# Mutating an antibody against Thioredoxin-T

The target is the thioredoxin domain of Drosophila melanogaster Thioredoxin-T: VYPVRNKDDLDQQLILAEDKLVVIDFYADWCGPCKIIAPKLDELAHEYSDRVVVLKVNVDENEDITVEYNVNSMPTFVFIKGGNVLELFVGCNSDKLAKLMEKHAG

The starting binder is an antibody Fv: VH: QVQLVQSGAEVKKPGASVKVSCKASGYDFTDYNINWMRQAPGQGLEWMGMIMPSLDLPKYADKFQGRVTFTLDTSISTAYMELSRLRSDDTAVYYCARANLDGSYFPYWGQGTLVTVSS VL: DVVMTQSPLSLPVTLGQPASISCRSSQSLKSKFGINLLHWYLQKPGQSPQLLIYKASNRFSGVPDRFSGSGSGTDFTLKISRVEAEDVGVYYCMQSLHNPPTFGQGTKLEIK

Folding the sequences together gives this model.
Amino acid sequence: VYPVRNKDDLDQQLILAEDKLVVIDFYADWCGPCKIIAPKLDELAHEYSDRVVVLKVNVDENEDITVEYNVNSMPTFVFIKGGNVLELFVGCNSDKLAKLMEKHAG
Amino acid sequence: QVQLVQSGAEVKKPGASVKVSCKASGYDFTDYNINWMRQAPGQGLEWMGMIMPSLDLPKYADKFQGRVTFTLDTSISTAYMELSRLRSDDTAVYYCARANLDGSYFPYWGQGTLVTVSS
Amino acid sequence: DVVMTQSPLSLPVTLGQPASISCRSSQSLKSKFGINLLHWYLQKPGQSPQLLIYKASNRFSGVPDRFSGSGSGTDFTLKISRVEAEDVGVYYCMQSLHNPPTFGQGTKLEIK
Repeated sequence: VYPVRNKDDLDQQLILAEDKLVVIDFYADWCGPCKIIAPKLDELAHEYSDRVVVLKVNVDENEDITVEYNVNSMPTFVFIKGGNVLELFVGCNSDKLAKLMEKHAG
Repeated sequence: QVQLVQSGAEVKKPGASVKVSCKASGYDFTDYNINWMRQAPGQGLEWMGMIMPSLDLPKYADKFQGRVTFTLDTSISTAYMELSRLRSDDTAVYYCARANLDGSYFPYWGQGTLVTVSS
Repeated sequence: DVVMTQSPLSLPVTLGQPASISCRSSQSLKSKFGINLLHWYLQKPGQSPQLLIYKASNRFSGVPDRFSGSGSGTDFTLKISRVEAEDVGVYYCMQSLHNPPTFGQGTKLEIK
């Protein structure tokens, strides 16, 4: 899972992803569920590495990105393909996250 | 409506273990974390830890690490807390609570379970 | 651990009069994004705690509008504009910015 440094870094990662699904994990260091789901997200990122690029954005360090995507709760997973936001998923249900990743990766 | 129903009061001797259940209803059990708190008689509240049902992953407060275990039975939407090597100062009311999505506050609490440890 | 200090510890109030409870933390509870991770609970006699205010100033669903929260950083206040008999109990603040979450020692509100 790639830790996004700033807005320019995010824009570059979106370009490099080409036609792959991009999943952005919006998290905070104070968010317990965010920390607990992180290892599962790492597993999924490895499993889908041929079809999915997984990014993470610390909301306390990237206020501009967080506002741009209208993230109001953590964790929020934003699914993007071809520059278009497909879906936002709020919460830490790992089974639902995995299902959404499979759904959109195809 | 969200509801958490805990098991009944327990009386234990020092050195024993206790297992408290917390049955959840009114929501998808795997969507939200369950937190455990305790309250000694006439005292304030103390956080013991939490468990994320979708991953079956507990986190424990340092004070309780090694003595407490959180488990789940998702088929009946129930969380369990087991505290071992009980001491008299473990006498307290034990609460389960469902957190909000980001885990930062607890909108829904069980009714509490009094555990009394006496010789 | 972050120490949460409430004042007063005992608060006798006349029905219909306002009440104010202070909560002070040993460390700032304001995230870098500006969110104050301070929450208020009421424990009525013989009952479990119930959430009143989350993230400093947000009233939880079903909580009467006579309850309000304010403050930032290390100093927070819960106010009740007109105390009713059902408001009797012990009020707790809780912080969740720093691990572990910690509670204040409680403020017992009683009708005098």

The site spans the target's Trp30 loop, a helix carrying Pro33, Lys35 and Ile36, an acidic patch around Asp60, and the stretch from Cys92 to Lys96. HC and LC mark the binder's heavy and light chains, each numbered sequentially.

All structures and binding outcomes here are computed predictions, not measurements. Each variant is built on, and compared with, the best so far: the working design.

## HC K59L

Q: Does the HC K59L variant lose predicted affinity?

A: Yes, predicted affinity drops. HC Lys59, in CDR-H2, rests against target Ile36, which leucine only grazes. Reach may matter more here than hydrophobicity.

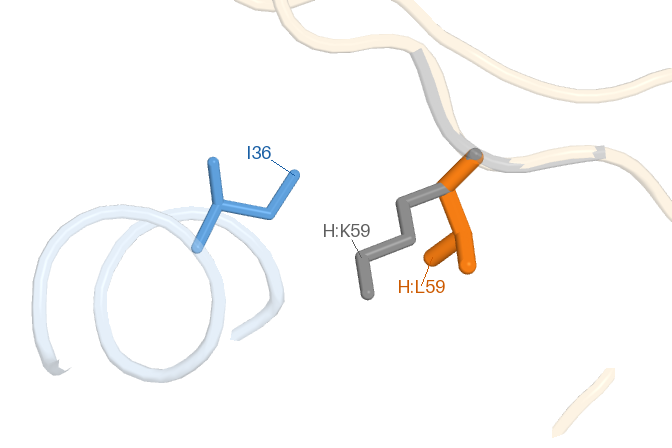
HC K59L beside target Ile36, with the old side chain gray, the new one orange and the target blue. Dashes in these pictures mark polar contacts in a single prediction; the text counts only contacts that most of the models share.

## LC L37K

Q: Hypothetically, would LC L37K make binding worse or better?

A: Far worse, as modelled. LC Leu37, in CDR-L1, lies against target Trp30, and lysine leaves no reliable complex. A charge probably suits that aromatic surface poorly.

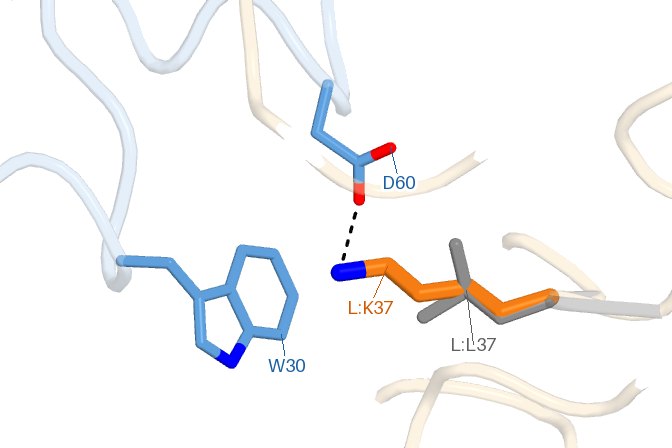
LC L37K with target Trp30 and Asp60, the old binder overlaid on the new pose.

## HC D31Y and LC S96Y

Q: What's the likely effect of HC D31Y with LC S96Y?

A: A large loss in binding is expected. HC Asp31 hydrogen-bonds to target Asn93 and pairs with Lys96, while LC Ser96 skims target Trp30. Lost charge or added bulk could be responsible, but the new pose is uncertain and neither mutation is isolated.

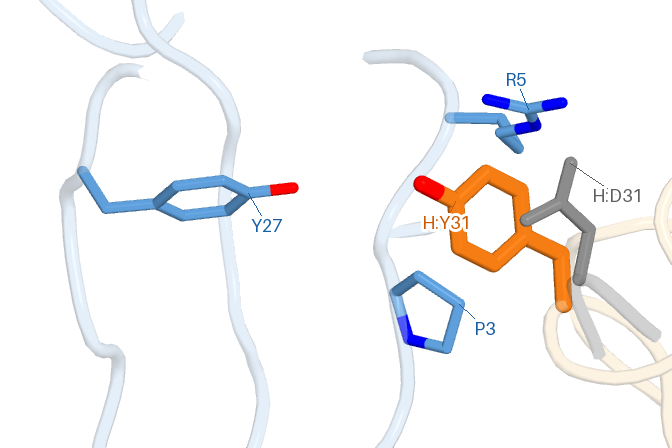
HC D31Y with target Pro3, Arg5 and Tyr27, the old binder overlaid on the new pose.

## HC D28Y

Q: Does HC D28Y hurt or help binding?

A: It is predicted to hurt. HC Asp28, in CDR-H1, forms a salt bridge with target Lys96. Tyrosine cannot supply that charge, a plausible cause, though its placement is unclear.

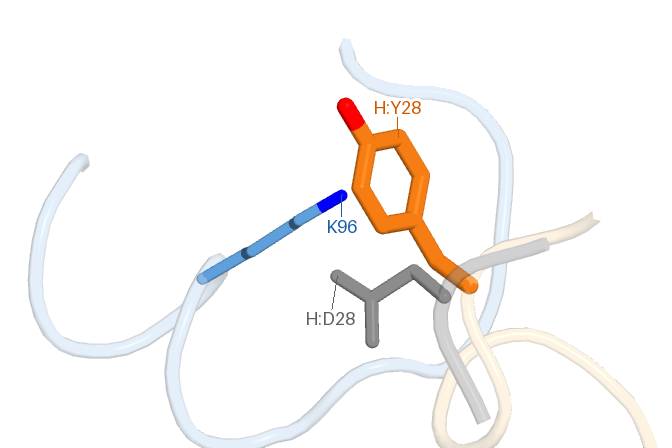
HC D28Y with target Lys96.

## LC K32R

Q: Does the LC K32R variant lose predicted affinity?

A: No, predicted affinity is roughly preserved. LC Lys32 touches target Asp60, whereas arginine makes salt bridges with target Asp29 and Glu61. These bring no clear advantage, so lysine stays.

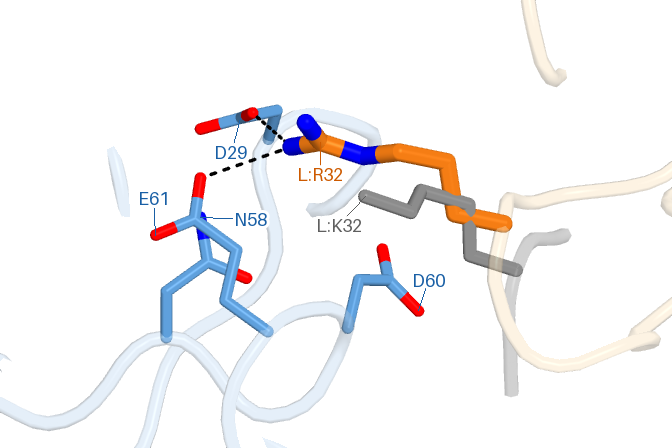
LC K32R with target Asp29, Asp60 and Glu61.

## HC L55V

Q: Would HC L55V make binding worse or better?

A: Worse, by prediction. HC Leu55, in CDR-H2, contacts target Ile36, Lys40 and Ser94. The shorter valine scarcely reaches this surface, and HC Ser54 loses its hydrogen bond to the target's Ser94 backbone. A new contact between LC Phe33 and target Asn62 apparently cannot compensate.

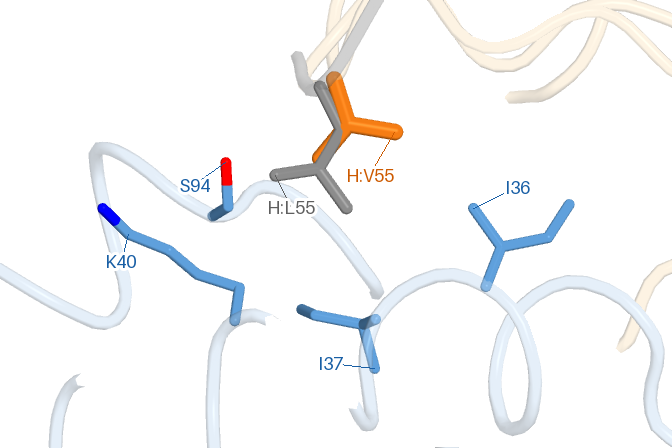
HC L55V with target Ile36, Lys40 and Ser94.

## LC F33K

Q: What's the likely effect of LC F33K?

A: A predicted loss in binding. LC Phe33, in CDR-L1, leans on target Glu63, and its backbone hydrogen-bonds to target Asp60. Lysine gives no dependable pose despite the acidic surroundings, suggesting that nonpolar packing matters more than charge.

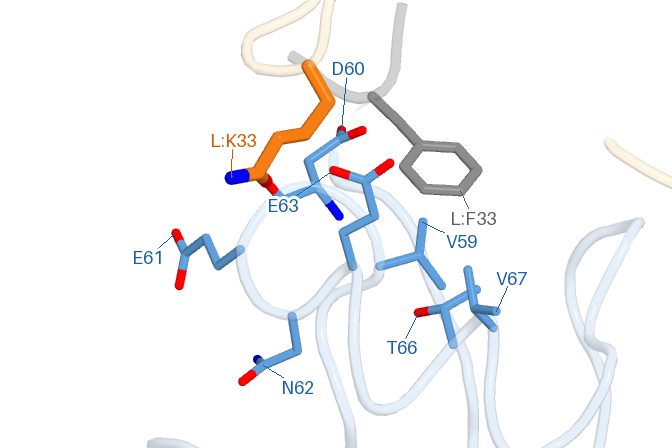
LC F33K with target Asp60, Glu61 and Glu63.

## HC M52V

Q: Does HC M52V hurt or help binding?

A: It hurts slightly in the prediction. HC Met52, in CDR-H2, spans target Ile36 and Cys92. Valine keeps only Ile36, probably because it is shorter.

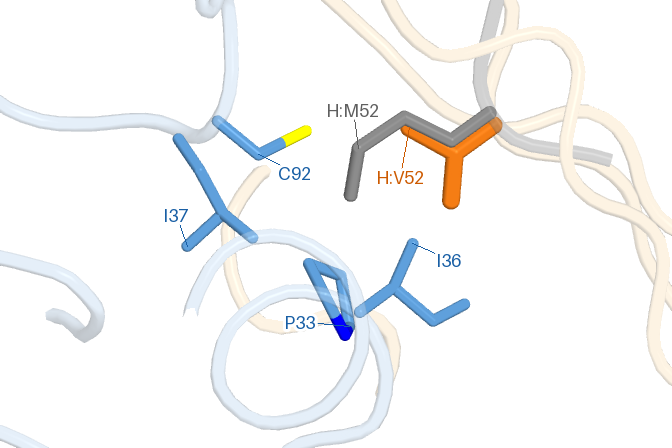
HC M52V with target Ile36 and Cys92.

## LC L37H and LC L97I

Q: Does the variant with LC L37H and L97I lose predicted affinity?

A: Yes, predicted affinity falls sharply. Both leucines press against target Trp30. Polar histidine or differently branched isoleucine could spoil that fit, but they change together and the resulting structure is unreliable.

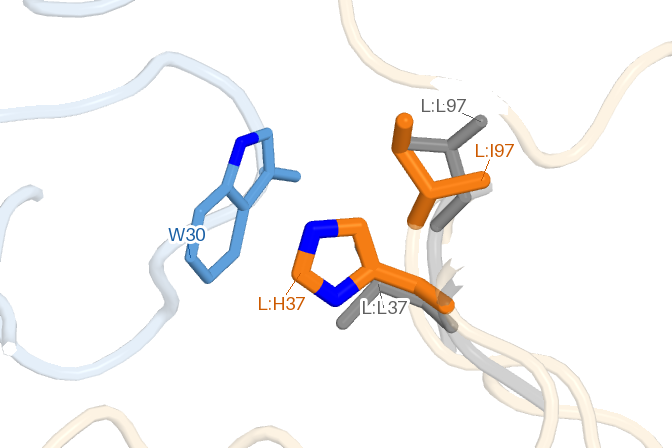
LC L37H and L97I with target Trp30.

## LC F33Y

Q: Hypothetically, would LC F33Y make binding worse or better?

A: Worse, as computed. Tyrosine adds just a hydroxyl to the ring beside target Glu63, yet the pose becomes uncertain. As with lysine, a polar tip may be unwelcome.

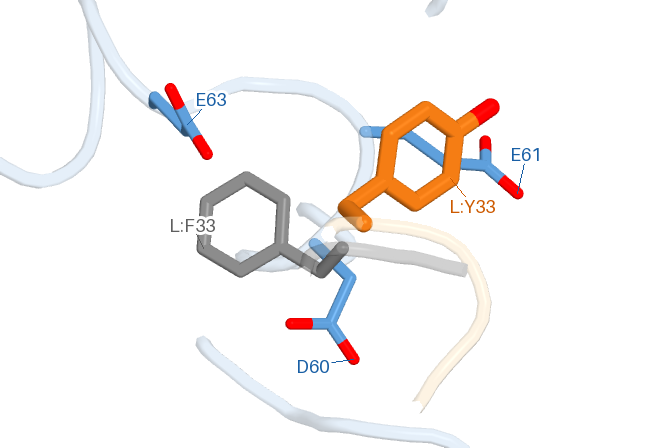
LC F33Y with target Asp60, Glu61 and Glu63, the old binder overlaid on the new pose.

## HC L101H and LC F33K

Q: What's the likely effect of HC L101H with LC F33K?

A: Binding is predicted to weaken. HC Leu101, in CDR-H3, lightly brushes the target around Met74 and Val90. The new contacts cannot be trusted, and since LC F33K is unfavorable alone, histidine's effect remains unknown.

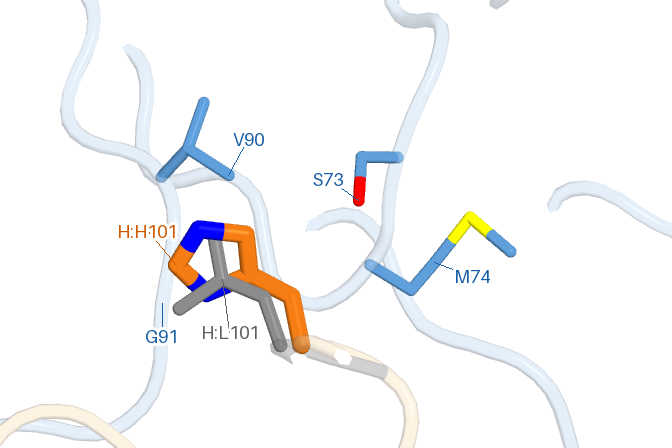
HC L101H with target Ser73, Met74, Val90 and Gly91.

## HC T30N

Q: Does HC T30N hurt or help binding?

A: It is predicted to help, and joins the working design. HC Thr30, in CDR-H1, hydrogen-bonds to target Asn93 through both backbone and side chain, while asparagine hardly meets it. The contacts do not explain the gain.

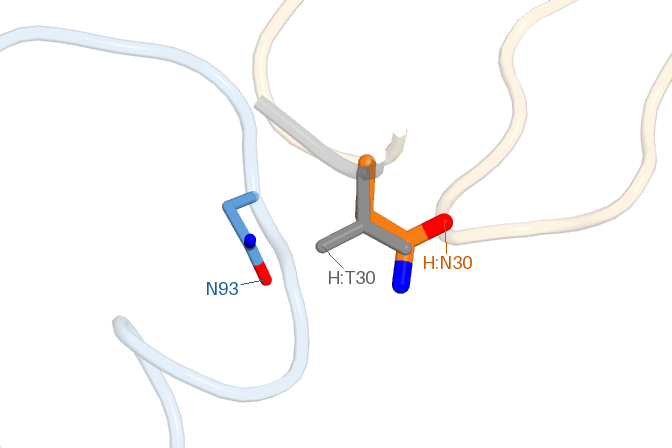
HC T30N with target Asn93.

## HC D28Q

Q: Does the HC D28Q variant lose predicted affinity?

A: No, predicted affinity holds about level. A hydrogen bond replaces the salt bridge to target Lys96, and HC Met52 trades target Pro33 for Ile37. A flexible polar partner for Lys96 seems sufficient where bulky tyrosine is not. Aspartate stays.

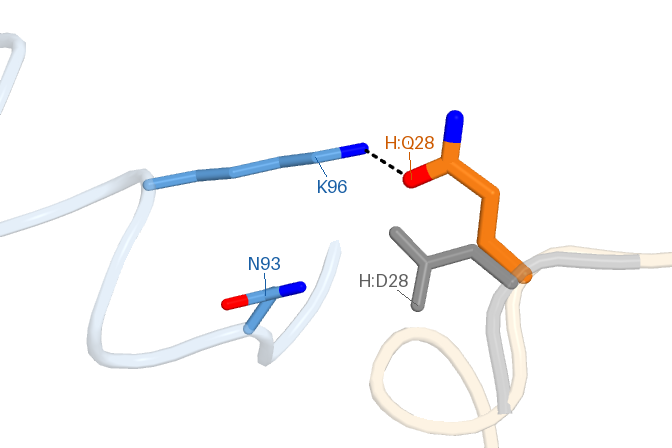
HC D28Q with target Asn93 and Lys96.

## HC S54Y and LC F33Y

Q: Would HC S54Y with LC F33Y make binding worse or better?

A: Far worse, by prediction. HC Ser54, in CDR-H2, hydrogen-bonds to the target backbone at Cys92 and Ser94, where tyrosine may not fit. However, no convincing pose emerges, and LC F33Y is already a liability alone.

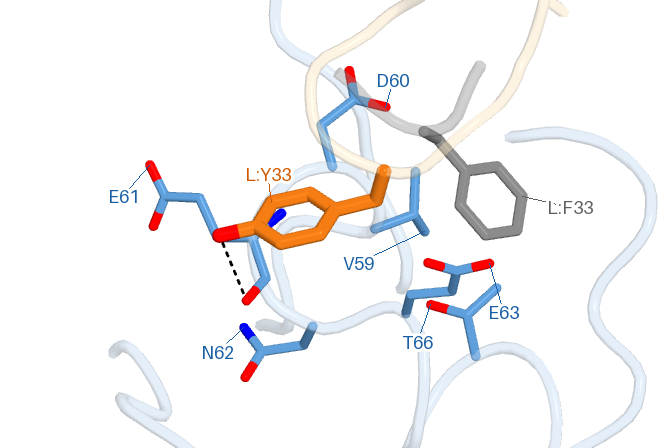
LC F33Y with target Asp60, Glu63 and Thr66.

## HC S54T

Q: What's the likely effect of HC S54T?

A: The expected result is a loss in binding. Threonine still hydrogen-bonds to target Ser94 but loses serine's bond to the Cys92 backbone. Its extra methyl group may disturb a close fit.

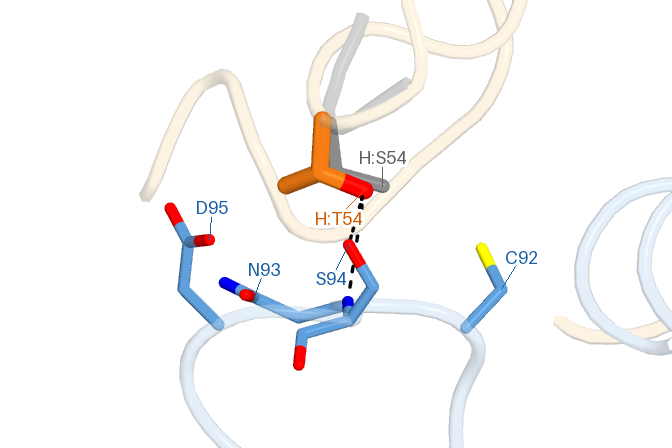
HC S54T with target Cys92, Asn93 and Ser94.

## LC K32R on the HC T30N background

Q: Does LC K32R now hurt or help binding?

A: Neither, as modelled. Arginine exchanges contact with target Asp60 for a salt bridge to Glu61. Perhaps offsetting this, HC Ser54 loses a hydrogen bond to target Ser94, and HC Leu55 leaves target Lys40. Lysine remains.

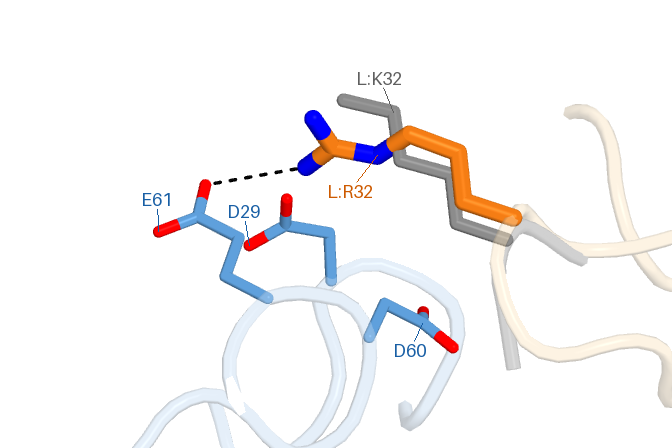
LC K32R with target Asp29, Asp60 and Glu61.

## HC M52V and HC S54D

Q: Does the variant with HC M52V and S54D lose predicted affinity?

A: Yes, the predicted loss is large. HC Met52 covers target Pro33, Ile36 and Cys92, beside the backbone that HC Ser54 binds. Valine alone costs little in the earlier background, so suspicion falls on aspartate's charge, though without a trustworthy pose this is tentative.

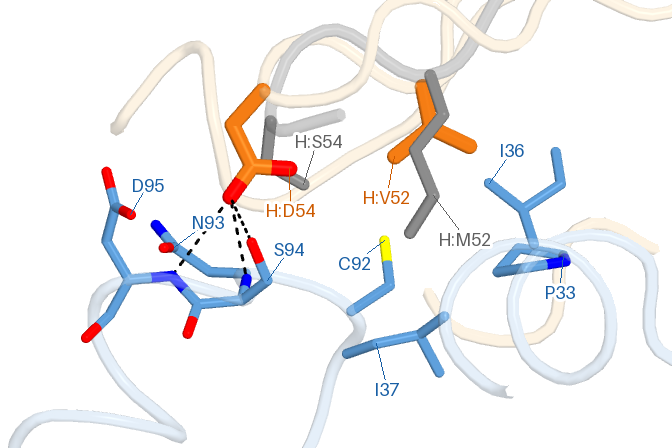
HC M52V and S54D with target Pro33, Ile36, Cys92 and Ser94.

## LC F33L and LC N99E

Q: Hypothetically, would LC F33L with LC N99E make binding worse or better?

A: Better, by prediction, and both mutations enter the working design. LC Leu33 stays nonpolar, keeping target Asp60 and Glu63 and adding Val59, while giving up Thr66 and the backbone hydrogen bond. In CDR-L3, LC Glu99 turns a glancing contact with target Lys35 into a salt bridge. Either mutation, or both, could supply the gain.

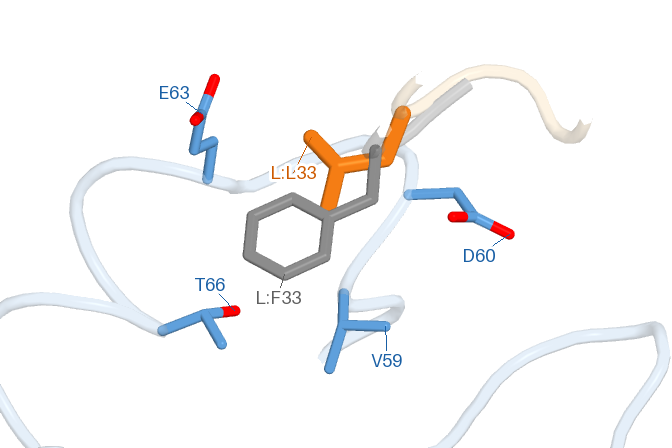
LC F33L with target Val59, Asp60, Glu63 and Thr66.

## HC N33V

Q: What's the likely effect of HC N33V?

A: A predicted gain in binding, and the mutation is kept. HC Asn33, in CDR-H1, only skirts target Pro33, Ile36 and Cys92. Valine settles against Pro33, plausibly a better match for that nonpolar ring. HC Met50 also gains target Gly32, and HC Met52 gains target Ile37.

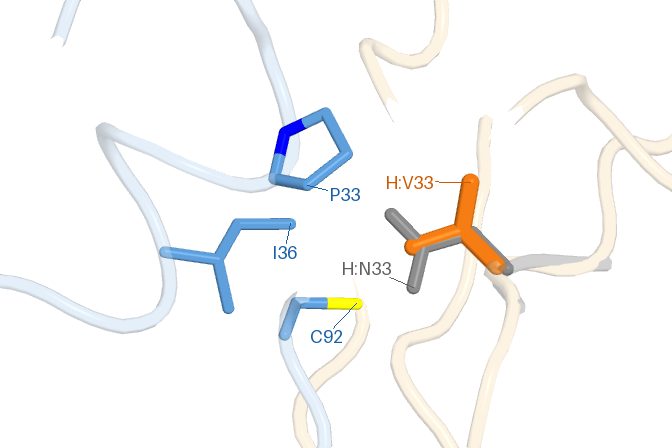
HC N33V with target Pro33, Ile36 and Cys92.

## The final design

The best design carries HC T30N, HC N33V, LC F33L and LC N99E, and is predicted to bind far better than the start, with a confidently modelled interface.

Its sequence: VH: QVQLVQSGAEVKKPGASVKVSCKASGYDFNDYVINWMRQAPGQGLEWMGMIMPSLDLPKYADKFQGRVTFTLDTSISTAYMELSRLRSDDTAVYYCARANLDGSYFPYWGQGTLVTVSS VL: DVVMTQSPLSLPVTLGQPASISCRSSQSLKSKLGINLLHWYLQKPGQSPQLLIYKASNRFSGVPDRFSGSGSGTDFTLKISRVEAEDVGVYYCMQSLHEPPTFGQGTKLEIK

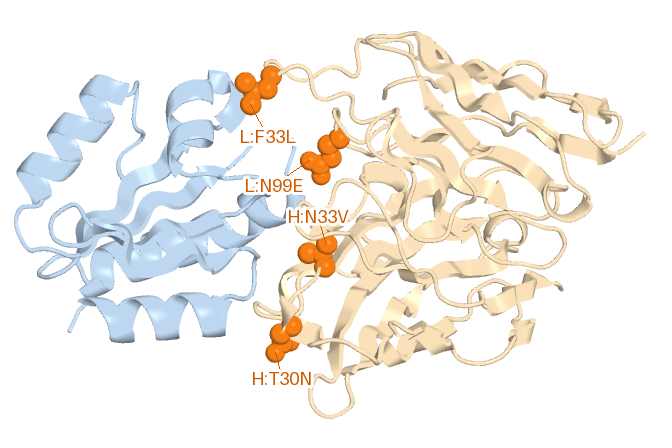
The final complex, with the target pale blue, the binder pale orange and side chains that differ from the start as orange spheres.

## What this target wants

The predictions favor hydrophobic packing in two places. Target Trp30 takes LC Leu37 and Leu97, supported by HC Asp102 and Ser104. The target helix around Pro33 and Ile36 takes HC Val33, Met50, Met52, Leu55 and Leu57.

Polar contacts complete the interface. Small HC Ser54 bonds to the target backbone, while HC Asp28 and Asp31 meet target Lys96, with glutamine also acceptable at HC 28. Asparagine is preferred to threonine at HC 30, for unclear reasons. Nonpolar LC Leu33 beside target Val59 is favored together with acidic LC Glu99 opposite target Lys35, and LC 32 accepts lysine or arginine.

The predictions argue against placing lysine at LC 37, enlarging HC Ser54, shortening HC Met52, Leu55 or Lys59, putting tyrosine at HC 28, or giving LC 33 a polar tip.